# Mutating a minibinder against a Paenibacillaceae sigma factor

The target was an RNA polymerase sigma factor from Paenibacillaceae, possibly just one domain of it. Sigma factors direct bacterial RNA polymerase to promoters.

Target sequence: MEEIIKRCKQGDMEGFGLLFKNYSRTIHQTSYLITRNNSLADDITQETIVHLFSNIQQYKDQYPFENWLFRVTVNVTKNALRKQNGVLGWKRTASLLFEKEIDNNTPEEILQQKEIKTEMLDQITLLLPYKIRIVIVLKYFNGLSQEEIANVLNVPVGTVKWRIHQALLKLRSKMNQERCFRKAAVTHE

Starting 67-residue minibinder: MTEKELKKLKKAYKKFKKILIEDAENGEISKETFRVWLAFLAWAGAMGSEKLVEDLKEMYEEIKNSQ

Predicted complex (target, then binder):
């Protein structure tokens, strides 16, 4: 049972503190994996938390809270990517609530990849459009089924399946291009 | 993520990274191919997804063996 959510609906700030503690890292890492930008992910996390706080009364227990949370996260992320500057107008409200504890959760889990991180972000961004990146992150990081992803994104399940397939084809195509170049170089002279 | 899940992820990650390094050192893949696959492996690691690591490794081996 979602005792923490019940406390949040009653306006109990301790309940909101526990909710943010449980989910702020997930929101940040979800948005970071999609945007490839720490500063933007910070802004998205703050806006998502404010939206969840302001609209908690509209959440209905008939479906998992996490699915609602991911829907809000993805929508804020998409809007931020379109603007490329994040969400500036409401940042002040978010910083009152939880700003101080979001910044440093990601670097420790990916410490071993630090030396190639910037080049990796560029390669992934060039290869996978953000709509495809969202599906992969929801599937593999957030652990959602294809049906859950379809619900979160408000698209048909067939679209979700197609996007997963396209991500894999783009990875295969990149490697096949490199192999073709290597074979041509070997046959040179 | 639990400590057990993290240990399994680290094991899968290290295994695939070792394969990529050995293949690059042996000249079976270019440095550019190595960087691309290592980037996707690192992305999978950042997701904490052992399943994505294994799916990427399986795809890599299929491509490597398809001639």
């Amino acid at each position: 049972m979602e005792e923490i959510i019940k406390r949040c609906k009653q306006g109990d700030m301790e309940g909101f503190g526990l909710l943010f503690k449980n989910y702020s890292r997930t929101i940040h890492q979800t948005s970071y994996l999609i945007t490839r930008n720490n500063s933007l992910a910070d802004d998205i996390t703050q806006e998502t938390i404010v939206h969840l706080f302001s609209n908690i009364q509209q959440y209905k227990d008939q479906y998992p809270f996490e699915n609602w949370l991911f829907r809000v996260t993805v929508n804020v992320t998409k809007n931020a990517l379109r603007k490329q500057n994040g969400v500036l107008g409401w940042k002040r409200t978010a910083s009152l609530l939880f700003e101080k504890e979001i910044d440093n959760n990601t670097p420790e889990e990916i410490l071993q990849q630090k030396e190639i991180k910037t080049e990796m972000l560029d390669q992934i961004t060039l290869l996978l459009p953000y709509k495809i990146r969202i599906v992969i992150v929801l599937k593999y990081f957030n652990g959602l089924s294809q049906e859950e992803i379809a619900n979160v994104l408000n698209v048909p399940v067939g679209t979700v399946k197609w996007r997963i397939h396209q991500a894999l084809l783009k990875l295969r195509s990149k490697m096949n291009q490199e192999r073709c170049f290597r074979k041509a170089a070997v046959t040179h002279e | 993520m639990t400590e057990k899940e993290l240990k399994k992820l680290k094991k899968a990650y290290k295994k695939f990274k070792k394969i990529l390094i050995e293949d690059a050192e042996n000249g079976e893949i270019s440095k550019e191919t190595f960087r691309v696959w290592l980037a996707f492996l690192a992305w999978a690691g950042a997701m904490g997804s052992e399943k994505l690591v294994e799916d990427l490794k399986e795809m890599y081996e299929e491509i490597k063996n398809s001639q």

The site was mostly helical. The binder's second helix lay across target residues including Leu33, Met120, Ile124 and Ile136, while its third ran past the target's Tyr140, Leu171, Arg172 and Met175.

All structures were computer predictions, and each effect on binding was estimated from them rather than measured. Every mutant was made from, and compared with, the best design so far, called the incumbent.

## 1. Lys51Ala

The Lys51Ala change seemed to do nothing to predicted binding. Lys51, in the binder's third helix, had rested against the target's Tyr140, and alanine still reached that ring, suggesting the long charged side chain was dispensable. The binder shifted, gaining contacts with the target's Met175 and Phe181 while losing hydrogen bonds to Glu178 and Arg182. The starting design remained the incumbent.

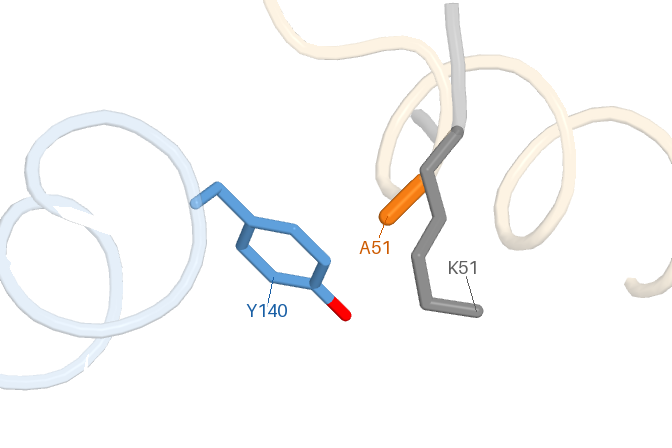
Lys51Ala beside the target's Tyr140, with the old side chain in gray, the new one in orange and target residues in blue. Only one of the repeated predictions is pictured each time, with dashes for its possible hydrogen bonds; some don't hold up in repeat predictions, and the text doesn't count them.

## 2. Ile63Glu

Predicted affinity following Ile63Glu turned out about the same. Farther along the third helix, Ile63 had leaned on the target's Arg172 and Met175. Glutamate kept that packing and added a salt bridge to Arg172, but the binder moved and lost its hydrogen bonds to the target's Glu178 and Arg182. Gains and losses may have cancelled, and Ile63 stayed.

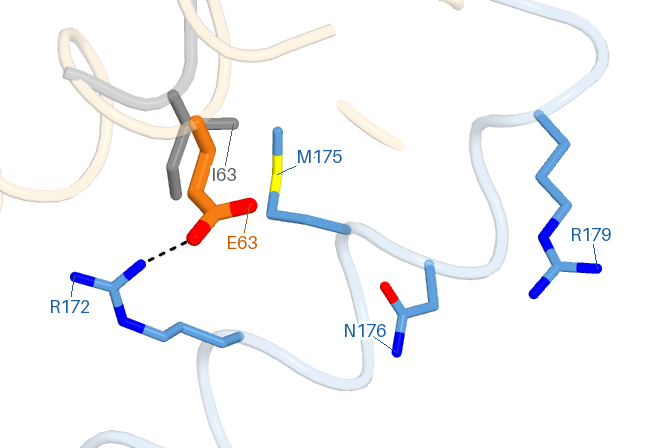
Ile63Glu with the target's Arg172, Met175, Asn176 and Arg179.

## 3. Met47Val

For the Met47Val mutant, modelled affinity relative to the incumbent fell. Met47, at the end of the second helix, had reached into a hydrophobic patch formed by the target's Leu33, Val137 and Phe141. The mutant could not be placed reliably, so its contacts were unknown. Valine is shorter, branched and less comfortable in a helix, any of which might explain the drop. Methionine was retained.

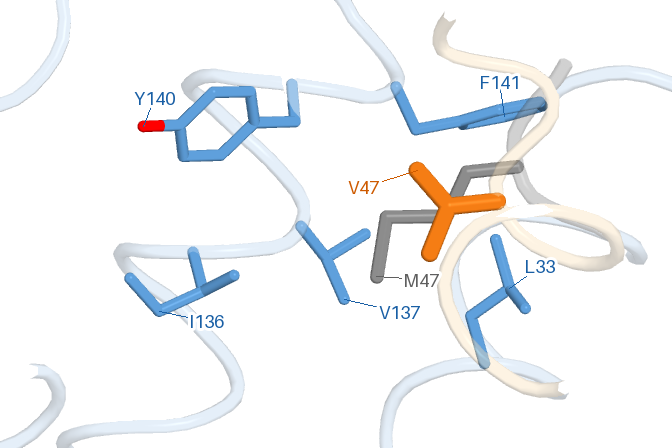
Met47Val among the target's Leu33, Ile136, Val137, Tyr140 and Phe141.

## 4. Leu56Ile

Leu56Ile left predicted binding essentially unchanged. This third-helix leucine had only grazed the target's Leu171, and isoleucine brushed Met175 instead. The binder settled differently, with more packing on those same target residues but without its links to Lys174, Glu178 and Arg182. Such a marginal position apparently accepted either isomer, and the mutation was dropped.

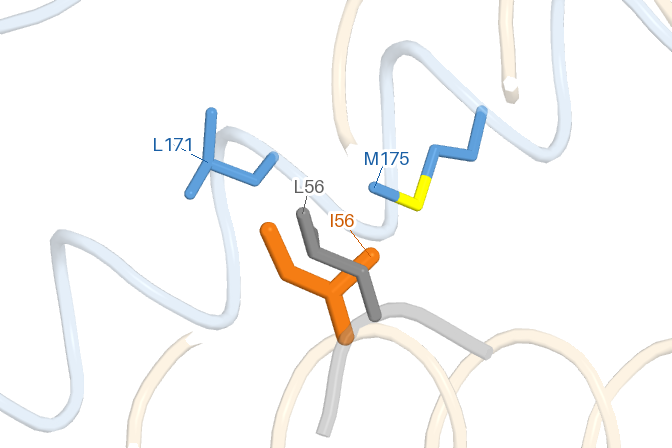
Leu56Ile near the target's Leu171 and Met175.

## 5. Lys64Gln

The Lys64Gln change appeared to make no real difference to computed affinity. Near the end of the third helix, Lys64 had made glancing contact with the target's Met175 and Arg179. Glutamine sat more firmly on Met175 and removed a positive charge near an arginine. Both sound helpful, but neither brought a clear gain, so the incumbent stood.

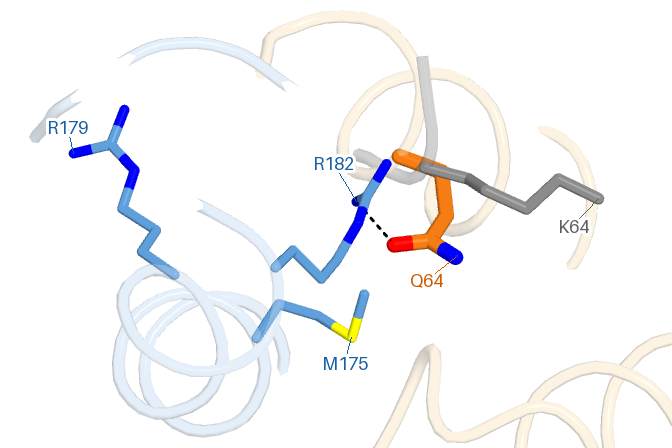
Lys64Gln with the target's Met175, Arg179 and Arg182.

## 6. Ala42Lys

Modelled affinity following Ala42Lys came out lower. Ala42, on the second helix, had sat against the target's Met120, and the lysine mutant gave no trustworthy binding arrangement. A likely reading is that a long, charged side chain did not fit where a methyl group had met a hydrophobic surface. Alanine stayed.

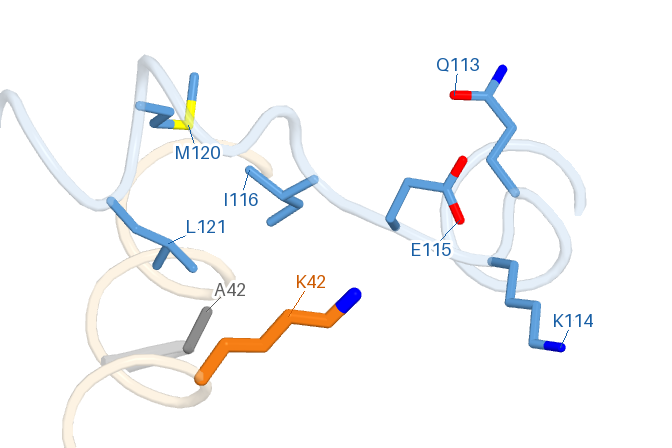
Ala42Lys near the target's Gln113 to Ile116, Met120 and Leu121.

## 7. Phe40Tyr

For the Phe40Tyr mutant, predicted affinity rose. In the middle of the second helix, Phe40 had packed against the target's Ile124, Leu127 and Leu171. Tyrosine held on to Ile124 and Leu171 and formed a hydrogen bond to the Leu171 backbone.

A hydroxyl in hydrophobic surroundings usually pays off only if it finds a partner, and this one apparently did. That seemed to outweigh losing contact with Leu127 and, elsewhere, the binder's Ser30 hydrogen bond to Glu178 and Tyr60 packing on Met175. This mutant became the incumbent.

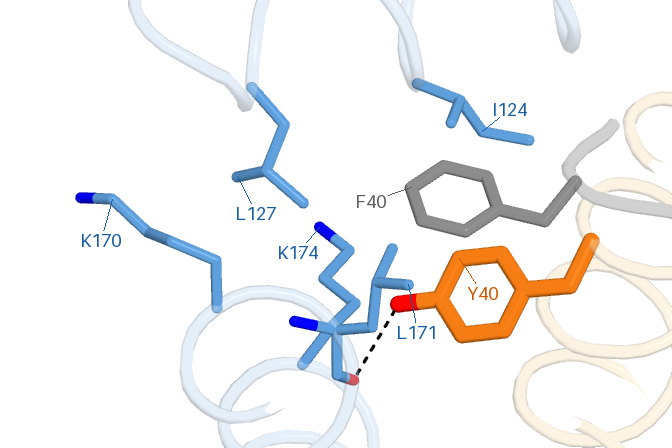
Phe40Tyr among the target's Ile124, Leu127, Lys170, Leu171 and Lys174.

## 8. Tyr40Met

Tyr40Met weakened predicted binding to the target. Methionine still touched the target's Ile124 and Leu171 and also reached Met175, as did the binder's Val36. However, the backbone hydrogen bond disappeared along with the rigid ring. Taken with the phenylalanine result, this suggested that hydrophobic packing alone could not match a ring carrying a well-placed hydroxyl. Tyr40 was kept.

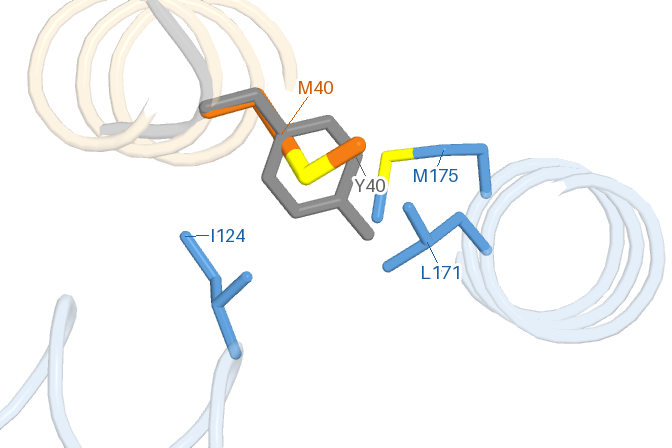
Tyr40Met with the target's Ile124, Leu171 and Met175, the old binder overlaid on the new pose.

## 9. Trp43Ile

The Trp43Ile change seemed to hurt predicted binding badly. One helical turn beyond Tyr40, the incumbent's Trp43 had nestled among the target's Leu121, Ile124, Leu128, Ile136 and Leu171. With isoleucine, no dependable complex emerged. It is hydrophobic too, but probably could not stand in for the broad, flat indole, so tryptophan remained.

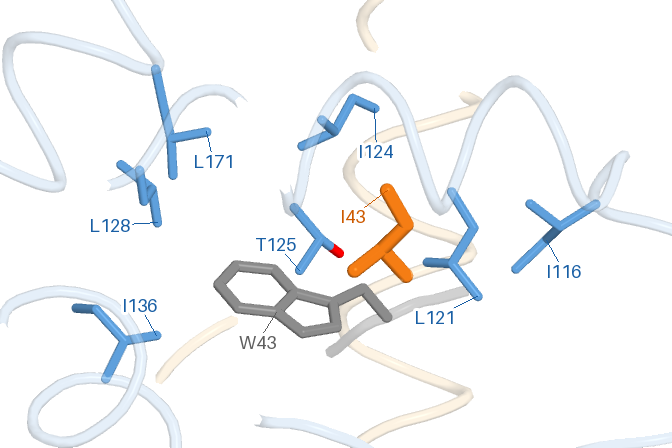
Trp43Ile with target residues including Leu121, Ile124, Leu128, Ile136 and Leu171.

## 10. Met59Tyr

Computed affinity following Met59Tyr turned out much lower. From the third helix, Met59 had lain along the target's Leu168, Leu171 and Arg172. The tyrosine mutant's position on the target was uncertain. Methionine can bend to follow a surface, whereas a stiff, wider ring may have kept the helices from seating together. The mutation was discarded.

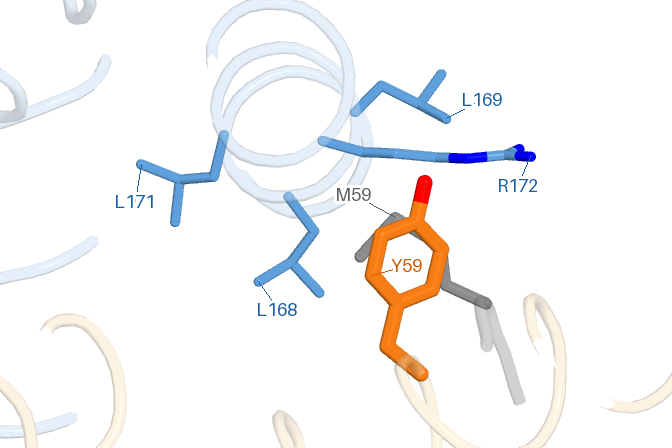
Met59Tyr beside the target's Leu168, Leu169, Leu171 and Arg172.

## 11. Ser66Glu

For the Ser66Glu mutant, expected affinity stayed level. Ser66, at the tip of the third helix, had made no consistent contact, while glutamate formed a salt bridge with the target's Arg172. That arginine had already paired with the binder's Glu62 in the starting design, and another exposed ion pair may have added little. Serine stayed.

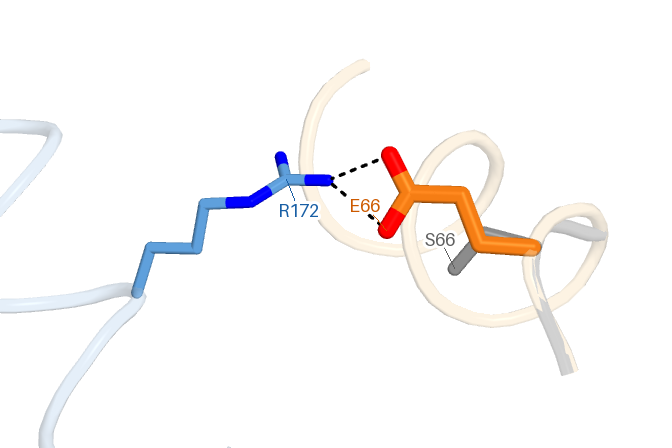
Ser66Glu and the target's Arg172, with the old binder superimposed on the new pose.

## 12. Trp43Arg

Trp43Arg greatly weakened modelled binding. The tryptophan's cluster of target leucines and isoleucines offered no obvious partner for a charge, and the mutant yielded no convincing pose. Arginine is large and has a flat end, but burying it there would presumably cost too much. The incumbent was unchanged.

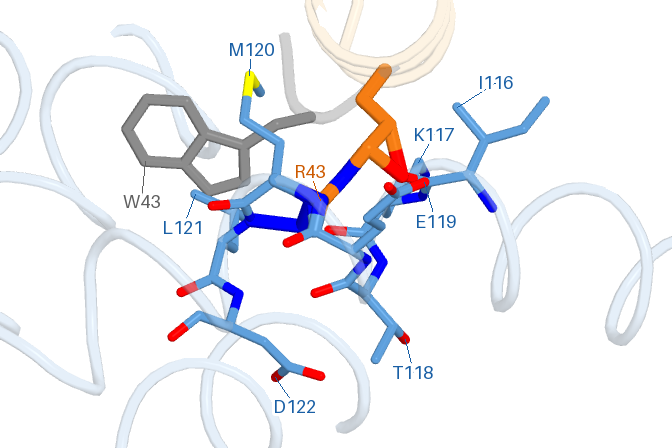
Trp43Arg alongside the target's stretch from Ile116 to Asp122.

## 13. Lys31His

The Lys31His change seemed to have no appreciable effect on predicted affinity. At the start of the second helix, neither side chain engaged the target steadily, although the neighbouring binder residue Ser30 picked up a contact with the target's Arg182. The position apparently contributed little in this design, and lysine was retained.

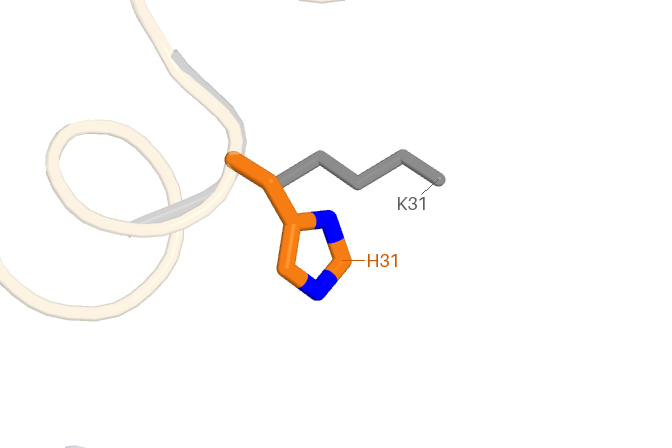
Lys31His, with the old binder laid over the new pose and no target residue near enough to draw.

## 14. Trp43Ala

Predicted affinity following Trp43Ala was lower. Of the tryptophan's target partners, alanine kept only Ile124. The binder shifted, bringing its first helix against the target's Pro107, Glu108 and Leu111, while binder residues Ala39, Tyr40 and Met47 lost their contacts with Met120, Ile124 and Val137, respectively.

The drop was milder than with isoleucine or arginine, perhaps because a small side chain allowed this alternative seating. Every replacement tried pointed to a need for the indole, and Trp43 stayed.

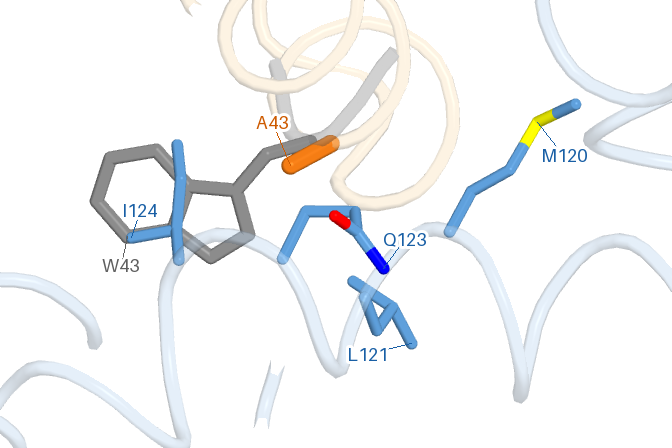
Trp43Ala near the target's Met120, Leu121, Gln123 and Ile124, with the old binder overlaid on the new pose.

## 15. Ala46Glu

For the Ala46Glu mutant, predicted affinity rose sharply. Late in the second helix, Ala46 had touched the target's Leu121. Glutamate packed against the target's Leu33 and formed a salt bridge with its Arg36. Elsewhere, the binder's Arg35 gained a salt bridge to the target's Asp103.

Glutamate plausibly suited this boundary because its methylene groups could cover a leucine while its carboxylate reached a basic residue. The mutant, still carrying Tyr40, became the incumbent.

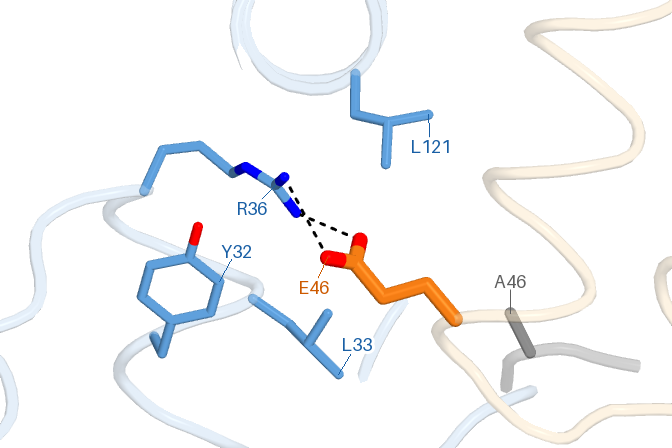
Ala46Glu with the target's Tyr32, Leu33, Arg36 and Leu121.

## 16. Arg35Lys

Arg35Lys left computed binding about where it was. On the second helix, Arg35 had paired with the target's Asp103 and packed against Ile110 and Met120. Lysine preserved the salt bridge and the Ile110 contact, though not the one with Met120. Either long, positive side chain seemed adequate, and arginine was kept.

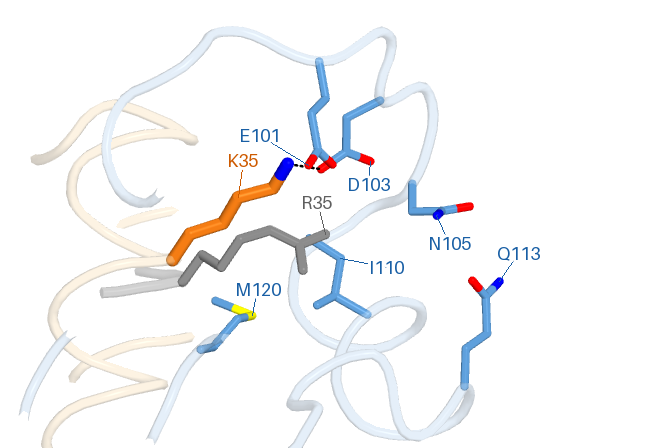
Arg35Lys among the target's Glu101, Asp103, Asn105, Ile110, Gln113 and Met120.

## 17. Val36Lys

The Val36Lys change seemed to help predicted binding. The binder's Val36, also on the second helix, had touched the target's Phe98, whereas lysine reached Leu97, Phe98 and Met175. No salt bridge appeared for it, so the benefit probably came from its long hydrocarbon stem.

The binder's Tyr40 also gained contact with Phe98. Against that, its Ile63 left Met175 and its Glu32 came close to the target's like-charged Glu178. The mutant became the incumbent.

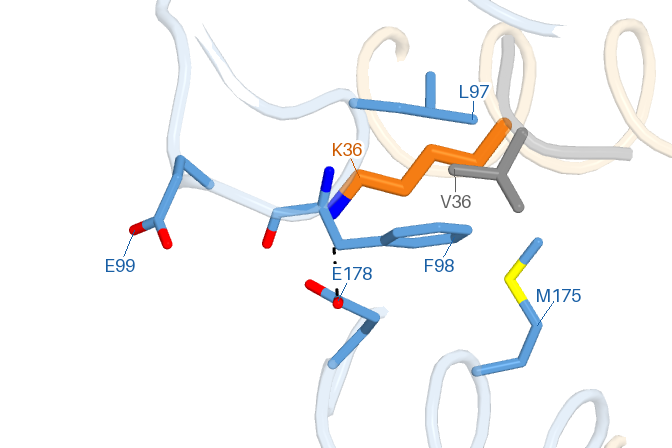
Val36Lys with the target's Leu97, Phe98, Glu99, Met175 and Glu178.

## The resulting design

The best design overall was Val36Lys + Phe40Tyr + Ala46Glu. Its interface was modelled with confidence, and its predicted binding was far better than that of the start.

Final sequence: MTEKELKKLKKAYKKFKKILIEDAENGEISKETFRKWLAYLAWAGEMGSEKLVEDLKEMYEEIKNSQ

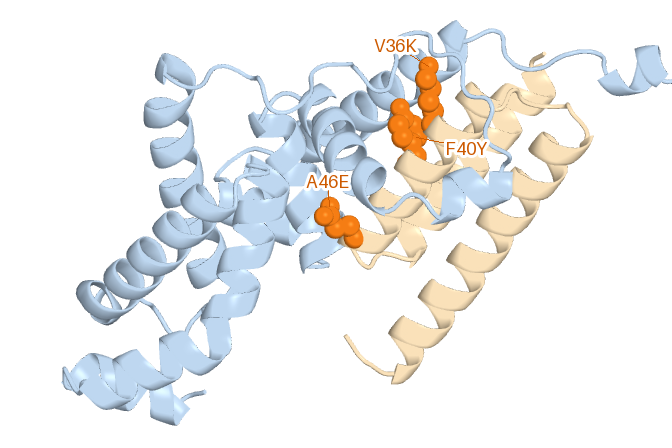
The whole final complex, with the target in pale blue, the binder in pale orange and side chains that differ from the start as orange spheres.

## What this target wants from a binder

The predictions favored an interface built around the binder's second helix. Its centre was Trp43, among the target's Ile124, Leu128, Ile136 and Leu171, with Tyr40 alongside supplying both a ring and a hydrogen bond to the Leu171 backbone. Flexible methionines were preferred at binder position 47, against the target's Val137, and at position 59, against Leu168, Leu171 and Arg172.

Around that centre, the models favored long side chains combining packing with a charged tip: Glu46 for the target's Leu33 and Arg36, and Lys36 for Leu97, Phe98 and Met175. Binder position 35 accepted arginine or lysine near the acidic loop containing the target's Glu101 and Asp103.

The predictions argued against replacing Trp43, giving up the tyrosine at 40, shortening Met47 to valine, or putting lysine at 42 or tyrosine at 59. The substitutions tried at binder positions 31, 51, 56, 63, 64 and 66 were roughly neutral. Salt bridges were not automatically rewarded: extra ones to the target's Arg172 brought no predicted gain, while the largest improvement came from a glutamate that reached the target's Arg36 and packed on Leu33 as well.